The site on this target is awkward to grip because it is crowded with positive charge. Several arginines rise from its helices, strands and loops, a few glutamates sit among them, and only small patches of proline, tyrosine, valine and tryptophan offer anything greasy. A binder has to satisfy the charges without placing like beside like, and still find enough nonpolar surface to hold on to.

The target is a Roadblock/LAMTOR2 domain-containing protein from Thermaceae, and the binder is a nanobody, a single antibody domain that makes contact mainly through three loops, CDR1 to CDR3. Every structure and every verdict on binding below was computed; nothing was tested at the bench. Residues are numbered sequentially along each chain.

Target sequence: MDIEQQVLEALSSYVSRGAALNLLQRAIKAGGRPPLSPEDWARVIEGPLMRELTQVLPVRGVLPPFKAILAKLRSSPTPPPAPVPSPDEEPEAPPPLEQIPLSDPVARQGLVQNLARLEGVVGVILETPYGREVRAPGLGPEFARMVGTAHRLIVTRGSYSMFYTVLESAQLLIRPMRVGWIAVLARGEANLGALMYRLRYIEGLQEVEHPS

Starting nanobody: EVQLLESGGGLVQAGDSLRLSCAASGRKLDPYVFGWFRQAPGKEREFVAAIVWRGGVTYYADSVKGRFTISRDNAKNTVYLQMNSLKPEDTAIYYCAAGLIGDFSLIPSEEAYDYWGQGTQVTVSS

In the starting model, CDR2 of the binder lay over the target's loops. Val52 and Val57 rested on target Pro129, Tyr59 hydrogen-bonded to that proline's backbone, and Arg54 sat close to target Arg178, a like charge. CDR3 did the rest. Its Asp114 formed a salt bridge with target Arg152, its Asp103 paired with target Arg132 but lay near target Glu127, and its Phe104 covered a stretch of strand and loop. Each design below changed the best version so far, called the parent.

### Phe104Thr

This substitution exchanged the aromatic ring in the middle of the binder's CDR3 for a small, polar side chain. For the Phe104Thr variant, the interface with the target was predicted to bind worse, so the parent stayed. Phe104 had lain against target Glu127, Thr128, Pro129 and Gly180, while its backbone hydrogen-bonded to Glu127. With threonine, the model gave no trustworthy placement, so no new contacts could be read. Threonine probably offers too little nonpolar surface to replace the ring.

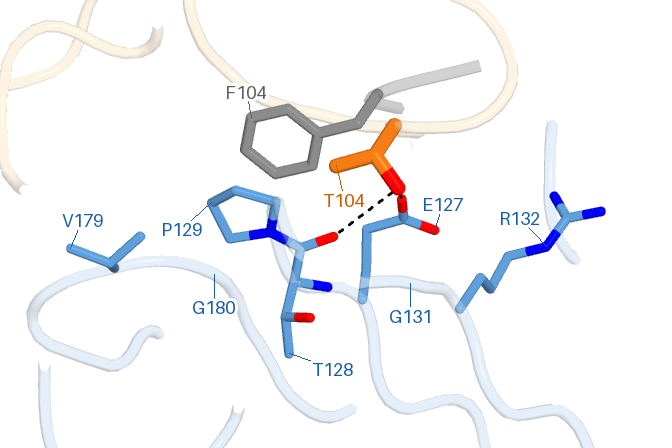
Close-up of Phe104Thr, with the old side chain in gray, the new one in orange, and target residues including Glu127, Thr128, Pro129 and Gly180 in blue. Here and below, any dashes link polar atoms that lie close in one sampled model; the text follows the consensus of the predictions, so the two can differ.

### Gly102Ser

Two residues earlier in CDR3, a glycine gained a small hydroxyl-bearing side chain. The Gly102Ser variant was predicted to show weaker binding than the parent, which was kept. Gly102 had contributed a backbone hydrogen bond to target Trp181. The serine version settled into no dependable pose, so the fate of that bond is unknown. One plausible reading is that there is little room here for even a small side chain.

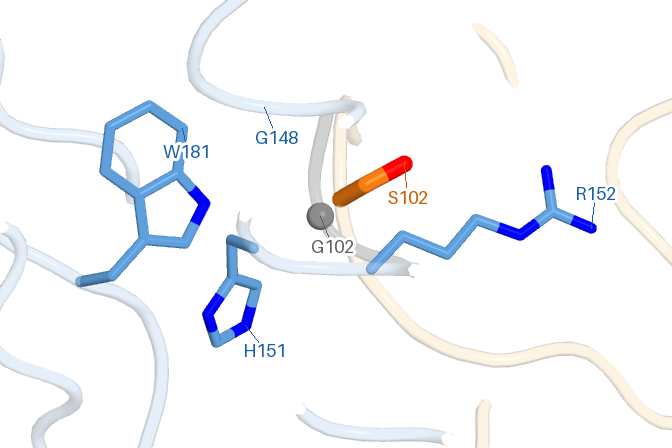
Close-up of Gly102Ser beside target residues Gly148, His151, Arg152 and Trp181.

### Gly56Asp + Gly102Phe

This design paired a new negative charge in CDR2, at position 56, with a large aromatic ring in CDR3, at position 102. The Gly56Asp + Gly102Phe variant, modelled in complex with the target, was seemingly a weaker binder, and the parent stood. Gly56 had only grazed target Val208, whereas Gly102 had held its backbone hydrogen bond to target Trp181. Neither new residue could be placed with confidence. Bulk at 102 may have been the problem, but the pair alone cannot separate the two changes.

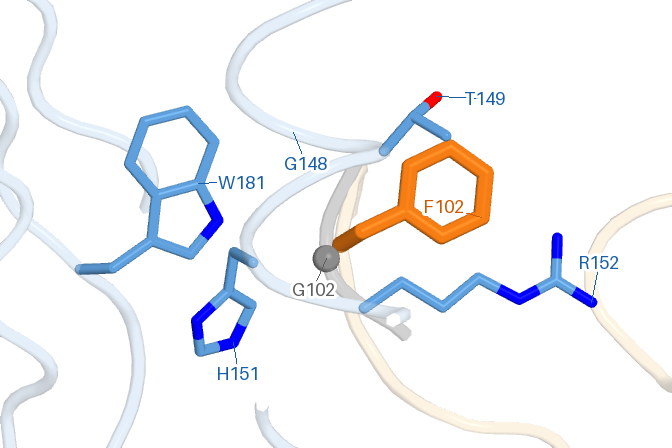
Close-up of the Gly102Phe change from this pair, near target residues Gly148, Thr149, His151, Arg152 and Trp181.

### Phe104Pro

Here the CDR3 phenylalanine became proline, which is nonpolar but compact and rigid. For the Phe104Pro variant, the interface with the target was expected to bind worse, and the parent was retained. The original ring had touched target Glu127, Thr128, Pro129 and Gly180, with a backbone hydrogen bond to Glu127. The model offered no reliable pose for the replacement. Proline has no aromatic ring and much less surface than phenylalanine, which may be why it fell short.

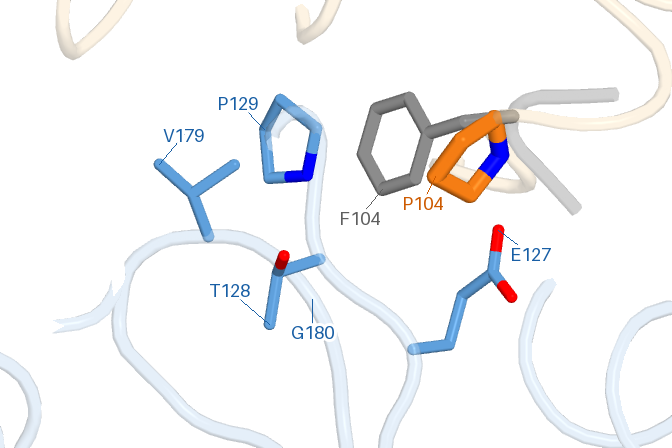
Close-up of Phe104Pro, the variant laid onto the earlier design's pose, with target residues including Glu127, Thr128, Pro129 and Gly180.

### Gly56Ala + Phe104Tyr

This design added a methyl group at position 56 in CDR2 and a hydroxyl group to the ring at position 104 in CDR3. The Gly56Ala + Phe104Tyr variant was expected to show weaker binding than the parent, which remained in place. Gly56 had made only a glancing contact with target Val208, while Phe104 had covered target Glu127, Thr128, Pro129 and Gly180. The new complex had no clear arrangement. Tyrosine keeps the aromatic ring, so its added polarity may have been unwelcome, though the alanine could share the blame.

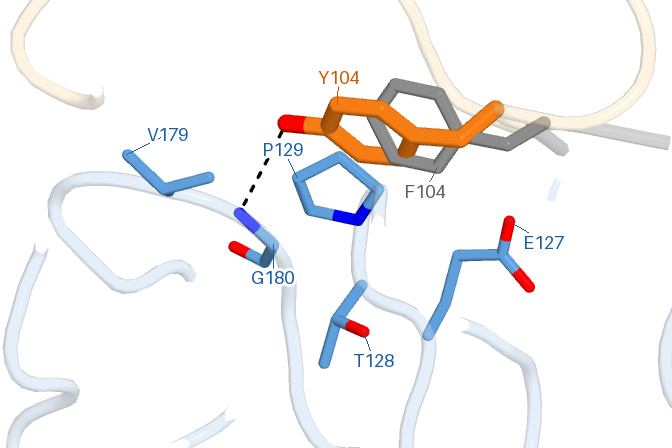
Close-up of the Phe104Tyr change from this pair, with target residues including Glu127, Thr128, Pro129 and Gly180.

### Gly102Phe

The aromatic substitution at position 102 was now made alone, with Gly56 left as it was. The Gly102Phe variant, modelled in complex with the target, was seemingly a weaker binder, and the parent was kept. Glycine's backbone hydrogen bond to target Trp181 was again the contact at stake, and again the model could not settle the new side chain. This single change was therefore enough to lower predicted binding without any help from position 56, which fits the idea that space is tight at 102.

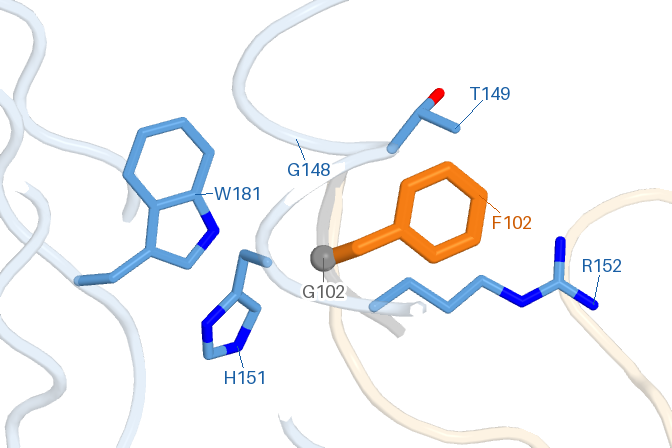
Close-up of Gly102Phe alone, near target residues Gly148, Thr149, His151, Arg152 and Trp181.

### Pro31Leu

This substitution moved to CDR1, exchanging a rigid proline for a flexible, greasy leucine. For the Pro31Leu variant, the interface with the target was predicted to bind far better, and it became the new parent. Pro31 had made no lasting contact with the target, and Leu31 only brushed target Val155. A nonpolar meeting of that kind is favorable, but it looks too small to account for so large a predicted gain. The contacts leave most of the improvement unexplained.

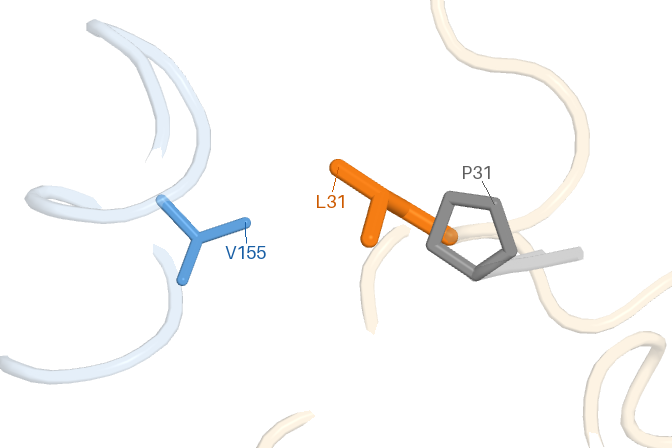
Close-up of Pro31Leu beside target residue Val155.

### Arg54Tyr + Asp103Glu

Two charged positions changed together: the CDR2 arginine became tyrosine, and the CDR3 aspartate became the longer glutamate. The Arg54Tyr + Asp103Glu variant was predicted to show far weaker binding than the parent, which was not replaced. In that parent, the side chain of Arg54 hydrogen-bonded to the backbone of target Arg178 and lay along Arg178 and Val179. Asp103 formed salt bridges with target Arg132 and Arg145, despite its closeness to Glu127. No convincing pose emerged for either replacement. Losing arginine's hydrogen bond may have hurt, but the two effects cannot be told apart.

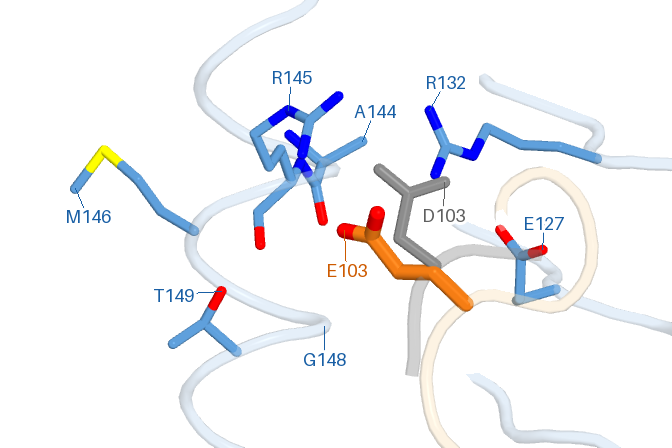
Close-up of the Asp103Glu change from this pair, with target residues including Glu127, Arg132, Arg145 and Gly148.

### Phe104Val

Position 104 was tried again, this time with valine, which is nonpolar but much smaller than phenylalanine and has no ring. The Phe104Val variant, modelled in complex with the target, was seemingly a far weaker binder, so the parent held. Phe104 now reached target Val179 as well as Glu127, Thr128, Pro129 and Gly180. The valine version had no well-defined placement. Being greasy was evidently not sufficient, and the size of the aromatic ring probably matters too.

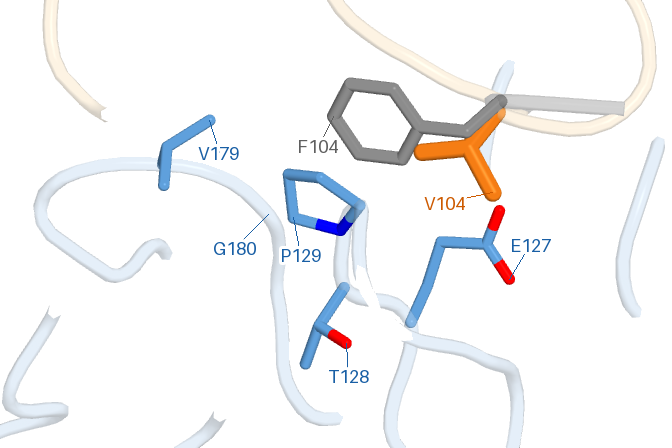
Close-up of Phe104Val, the variant laid onto the earlier design's pose, with target residues Glu127, Thr128, Pro129, Val179 and Gly180.

### Leu100Ile + Ile107Val

Both changes were conservative swaps within CDR3: leucine to its branched isomer at position 100, and isoleucine to the slightly smaller valine at 107. For the Leu100Ile + Ile107Val variant, the interface with the target was predicted to bind better, and it became the parent. Leu100 had touched target Arg152 and Thr156, and Ile100 added Val155, although its backbone hydrogen bond to Arg152 was absent from this model. Position 107 made no steady contact before or after. The backbone of Arg54 also gained a hydrogen bond to target Gln206. The added nonpolar contact may have helped, but the pair was never split.

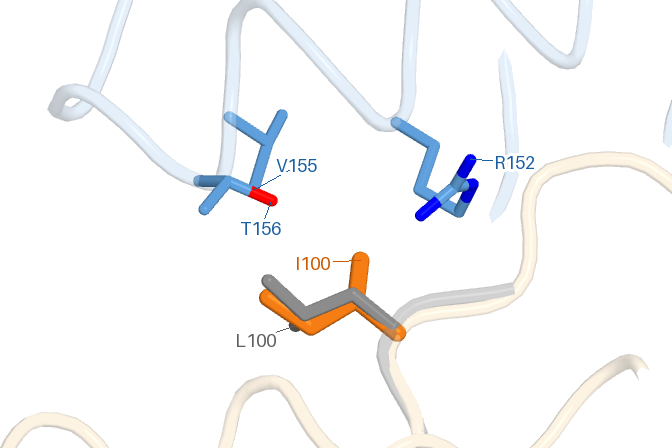
Close-up of the Leu100Ile change from this pair, with target residues Arg152, Val155 and Thr156.

### Gly102Lys

The CDR3 glycine was next replaced by lysine, which is long and positively charged. The Gly102Lys variant was expected to show far weaker binding than the parent, which was carried on unchanged. Glycine's backbone hydrogen bond to target Trp181 was once more the contact at risk, and the lysine could not be positioned reliably. Beyond its bulk, lysine brings positive charge to a neighborhood that already holds target Arg145 and Arg152, so repulsion is a likely added cost.

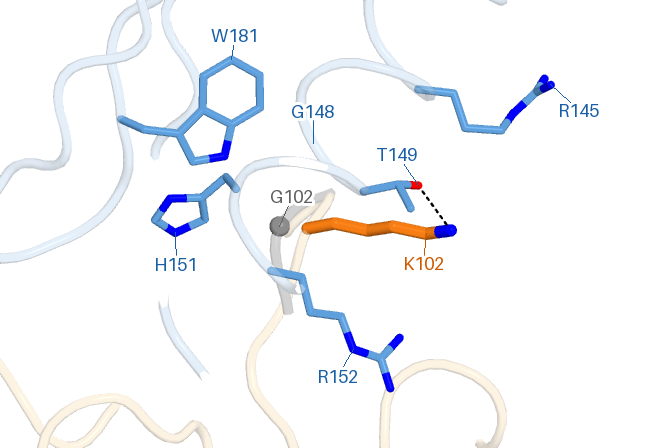
Close-up of Gly102Lys near target residues Arg145, Gly148, Thr149, His151, Arg152 and Trp181.

### Gly55Ala + Gly56Asp

Neighboring glycines in CDR2 became alanine and aspartate. The Gly55Ala + Gly56Asp variant, modelled in complex with the target, was seemingly no different as a binder, and the parent was left as it was. Gly55 had lightly touched target Arg178, Gln206, Glu207 and Glu209, and Ala55 rested on target Val179 instead. Position 56 made no steady contact in either model. Nearby, Arg54 lost its backbone hydrogen bond to target Gln206 and again sat close to Arg178. The small gain and these losses may have cancelled out.

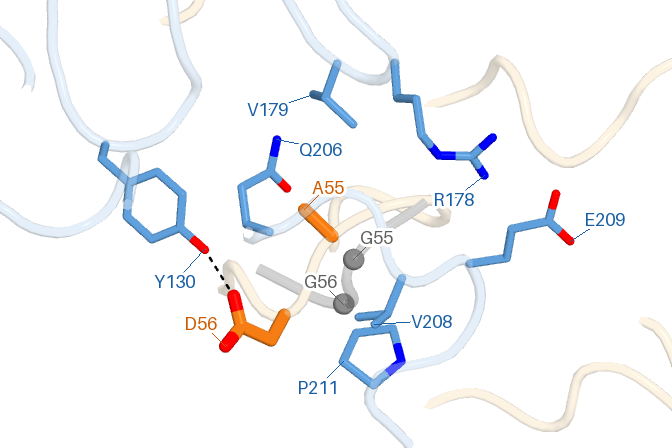
Close-up of Gly55Ala + Gly56Asp, with target residues including Arg178, Val179, Gln206 and Glu209.

### Asp103Asn

This substitution kept the shape of the CDR3 side chain almost unchanged while turning a charged acid into a neutral amide. For the Asp103Asn variant, the interface with the target was predicted to bind better, and it became the parent. Asp103 had formed salt bridges with target Arg132 and Arg145 but lay near the like charge of Glu127. Asn103 hydrogen-bonded to Arg132 and to the backbone of Arg145, and rested on Arg145 and Gly148. Relief from the repulsion by Glu127 may have outweighed the lost salt bridges.

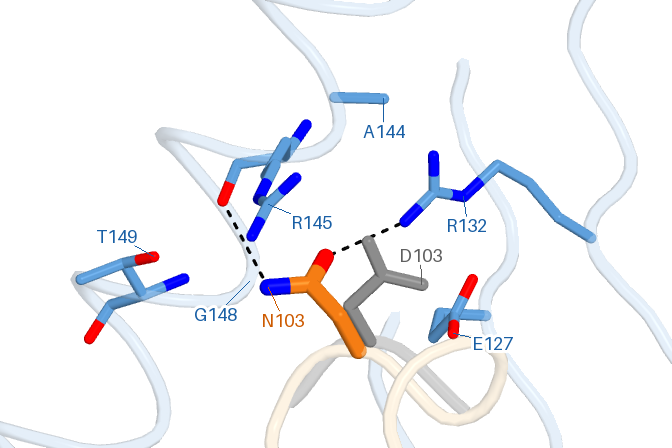
Close-up of Asp103Asn, with target residues Glu127, Arg132, Ala144, Arg145, Gly148 and Thr149.

### Ile100Gln

At position 100 in CDR3, the greasy isoleucine gave way to glutamine, a polar amide. The Ile100Gln variant was predicted to show far weaker binding than the parent, which was retained. Ile100 had nestled against target Arg152, Val155 and Thr156, with its backbone hydrogen-bonded to Arg152. Glutamine left the model without a firm pose. A polar side chain is probably a poor partner for the nonpolar surface around Val155.

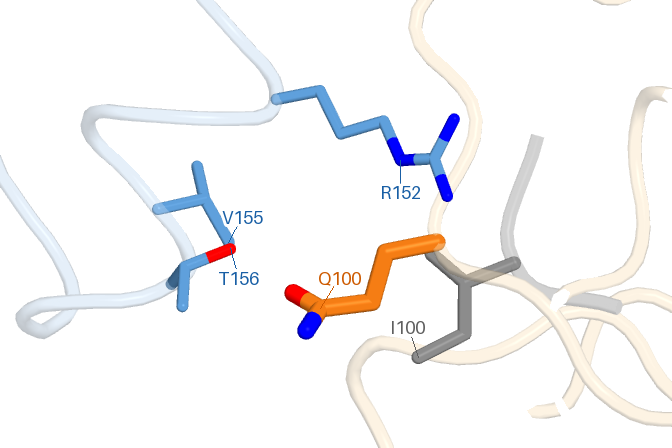
Close-up of Ile100Gln, with target residues Arg152, Val155 and Thr156.

### Phe104Ile

Isoleucine took the place of the CDR3 phenylalanine, bringing more nonpolar bulk than valine but still no ring. The Phe104Ile variant, modelled in complex with the target, was seemingly a far weaker binder, and the parent stayed. The ring's contacts with target Glu127, Thr128, Pro129 and Gly180 had no readable successor, because the new complex was poorly defined. Aliphatic bulk apparently does not stand in for a flat aromatic surface here.

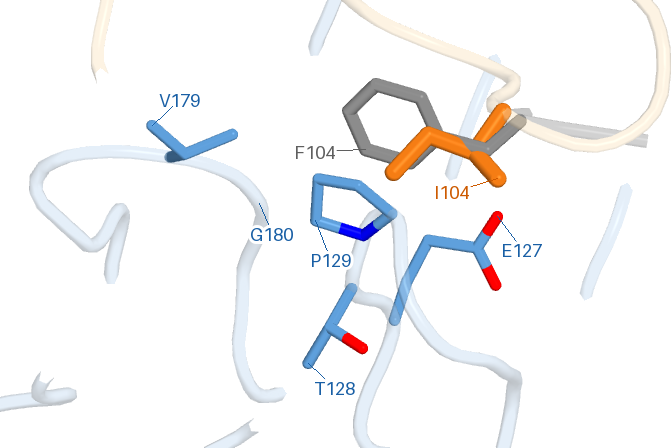
Close-up of Phe104Ile, the variant laid onto the earlier design's pose, with target residues Glu127, Thr128, Pro129, Val179 and Gly180.

### Arg54Gln

In CDR2, arginine was shortened to glutamine, which is still polar but carries no charge. For the Arg54Gln variant, the interface with the target was predicted to bind worse, so the parent was kept. The side chain of Arg54 had hydrogen-bonded to the backbone of target Arg178 and lain along Arg178 and Val179. Gln54 kept only the contact with Val179. The shorter side chain probably could not maintain the rest. Despite its like charge, arginine was the better neighbor for Arg178 in these models.

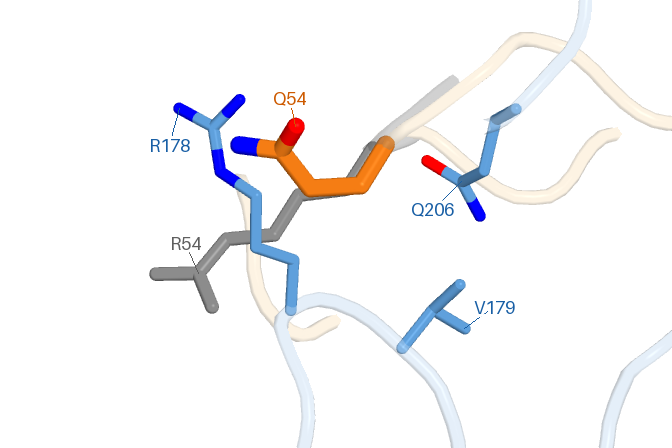
Close-up of Arg54Gln, with target residues Arg178, Val179 and Gln206.

### Val57Met

This substitution replaced a compact, branched valine in CDR2 with the longer, more flexible methionine. The Val57Met variant was expected to show far weaker binding than the parent, which therefore stood. Both side chains rested on the same target residues, Pro129 and Tyr130, so the listed contacts do not explain the predicted drop. Methionine's extra length and flexibility could have disturbed the fit, but nothing in the model confirms it.

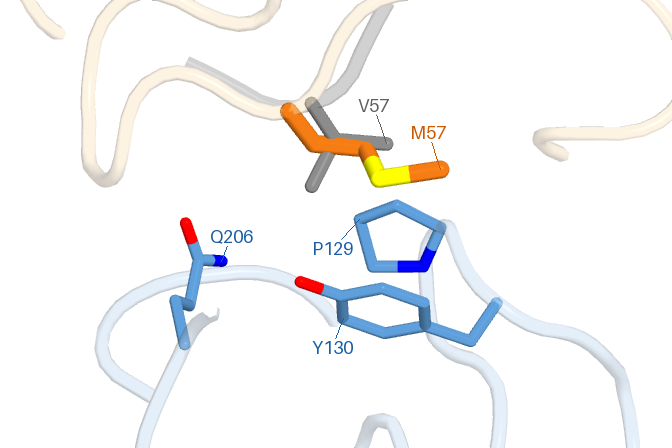
Close-up of Val57Met, with target residues Pro129, Tyr130 and Gln206.

### The design that came through

The best design carried Pro31Leu, Leu100Ile + Ile107Val and Asp103Asn, and was predicted to bind far better than the starting nanobody.

Final nanobody: EVQLLESGGGLVQAGDSLRLSCAASGRKLDLYVFGWFRQAPGKEREFVAAIVWRGGVTYYADSVKGRFTISRDNAKNTVYLQMNSLKPEDTAIYYCAAGIIGNFSLVPSEEAYDYWGQGTQVTVSS

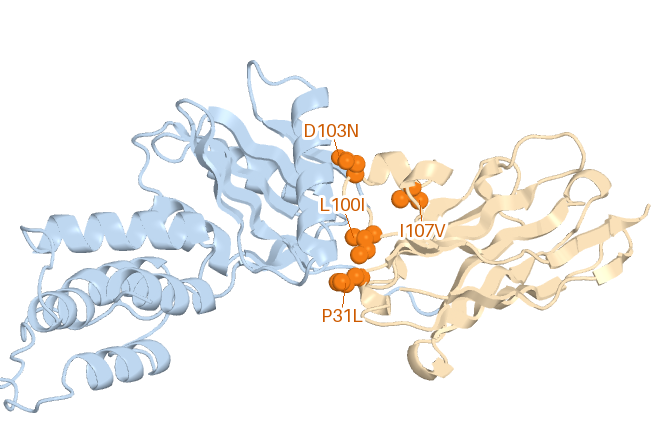
The whole final complex, with the target in pale blue, the binder in pale orange, and the side chains that differ from the start shown as orange spheres.

### What this target wants from a binder

The predictions favor a binder that holds this site mainly through CDR3, with CDR2 in support. Position 104 calls for phenylalanine. Threonine, proline, valine and isoleucine were each predicted to be worse, and tyrosine also fell short, though only in company with a change at 56. Position 102 is best left as glycine, since serine, phenylalanine and lysine all lowered predicted binding.

Position 100 wants a nonpolar side chain against target Arg152, Val155 and Thr156. Glutamine was strongly disfavored, while the preference for isoleucine over leucine is less certain because position 107 changed at the same time. At 103, a neutral asparagine was favored over aspartate, a reminder that more charge is not always better, even among arginines, when a glutamate sits close by. Glutamate was tested there only alongside a change at 54, so its own effect is unknown.

In CDR2, arginine suits position 54, where its side chain reaches the backbone of target Arg178, and valine suits position 57 better than methionine. Positions 55 and 56 tolerated small changes made together, with no predicted benefit. In CDR1, leucine at 31 was strongly favored over proline, for reasons the contacts only hint at.

What the predictions advise against is trimming or replacing the ring at 104, adding any side chain at 102, putting polarity at 100, and assuming that a preserved set of contacts means preserved binding.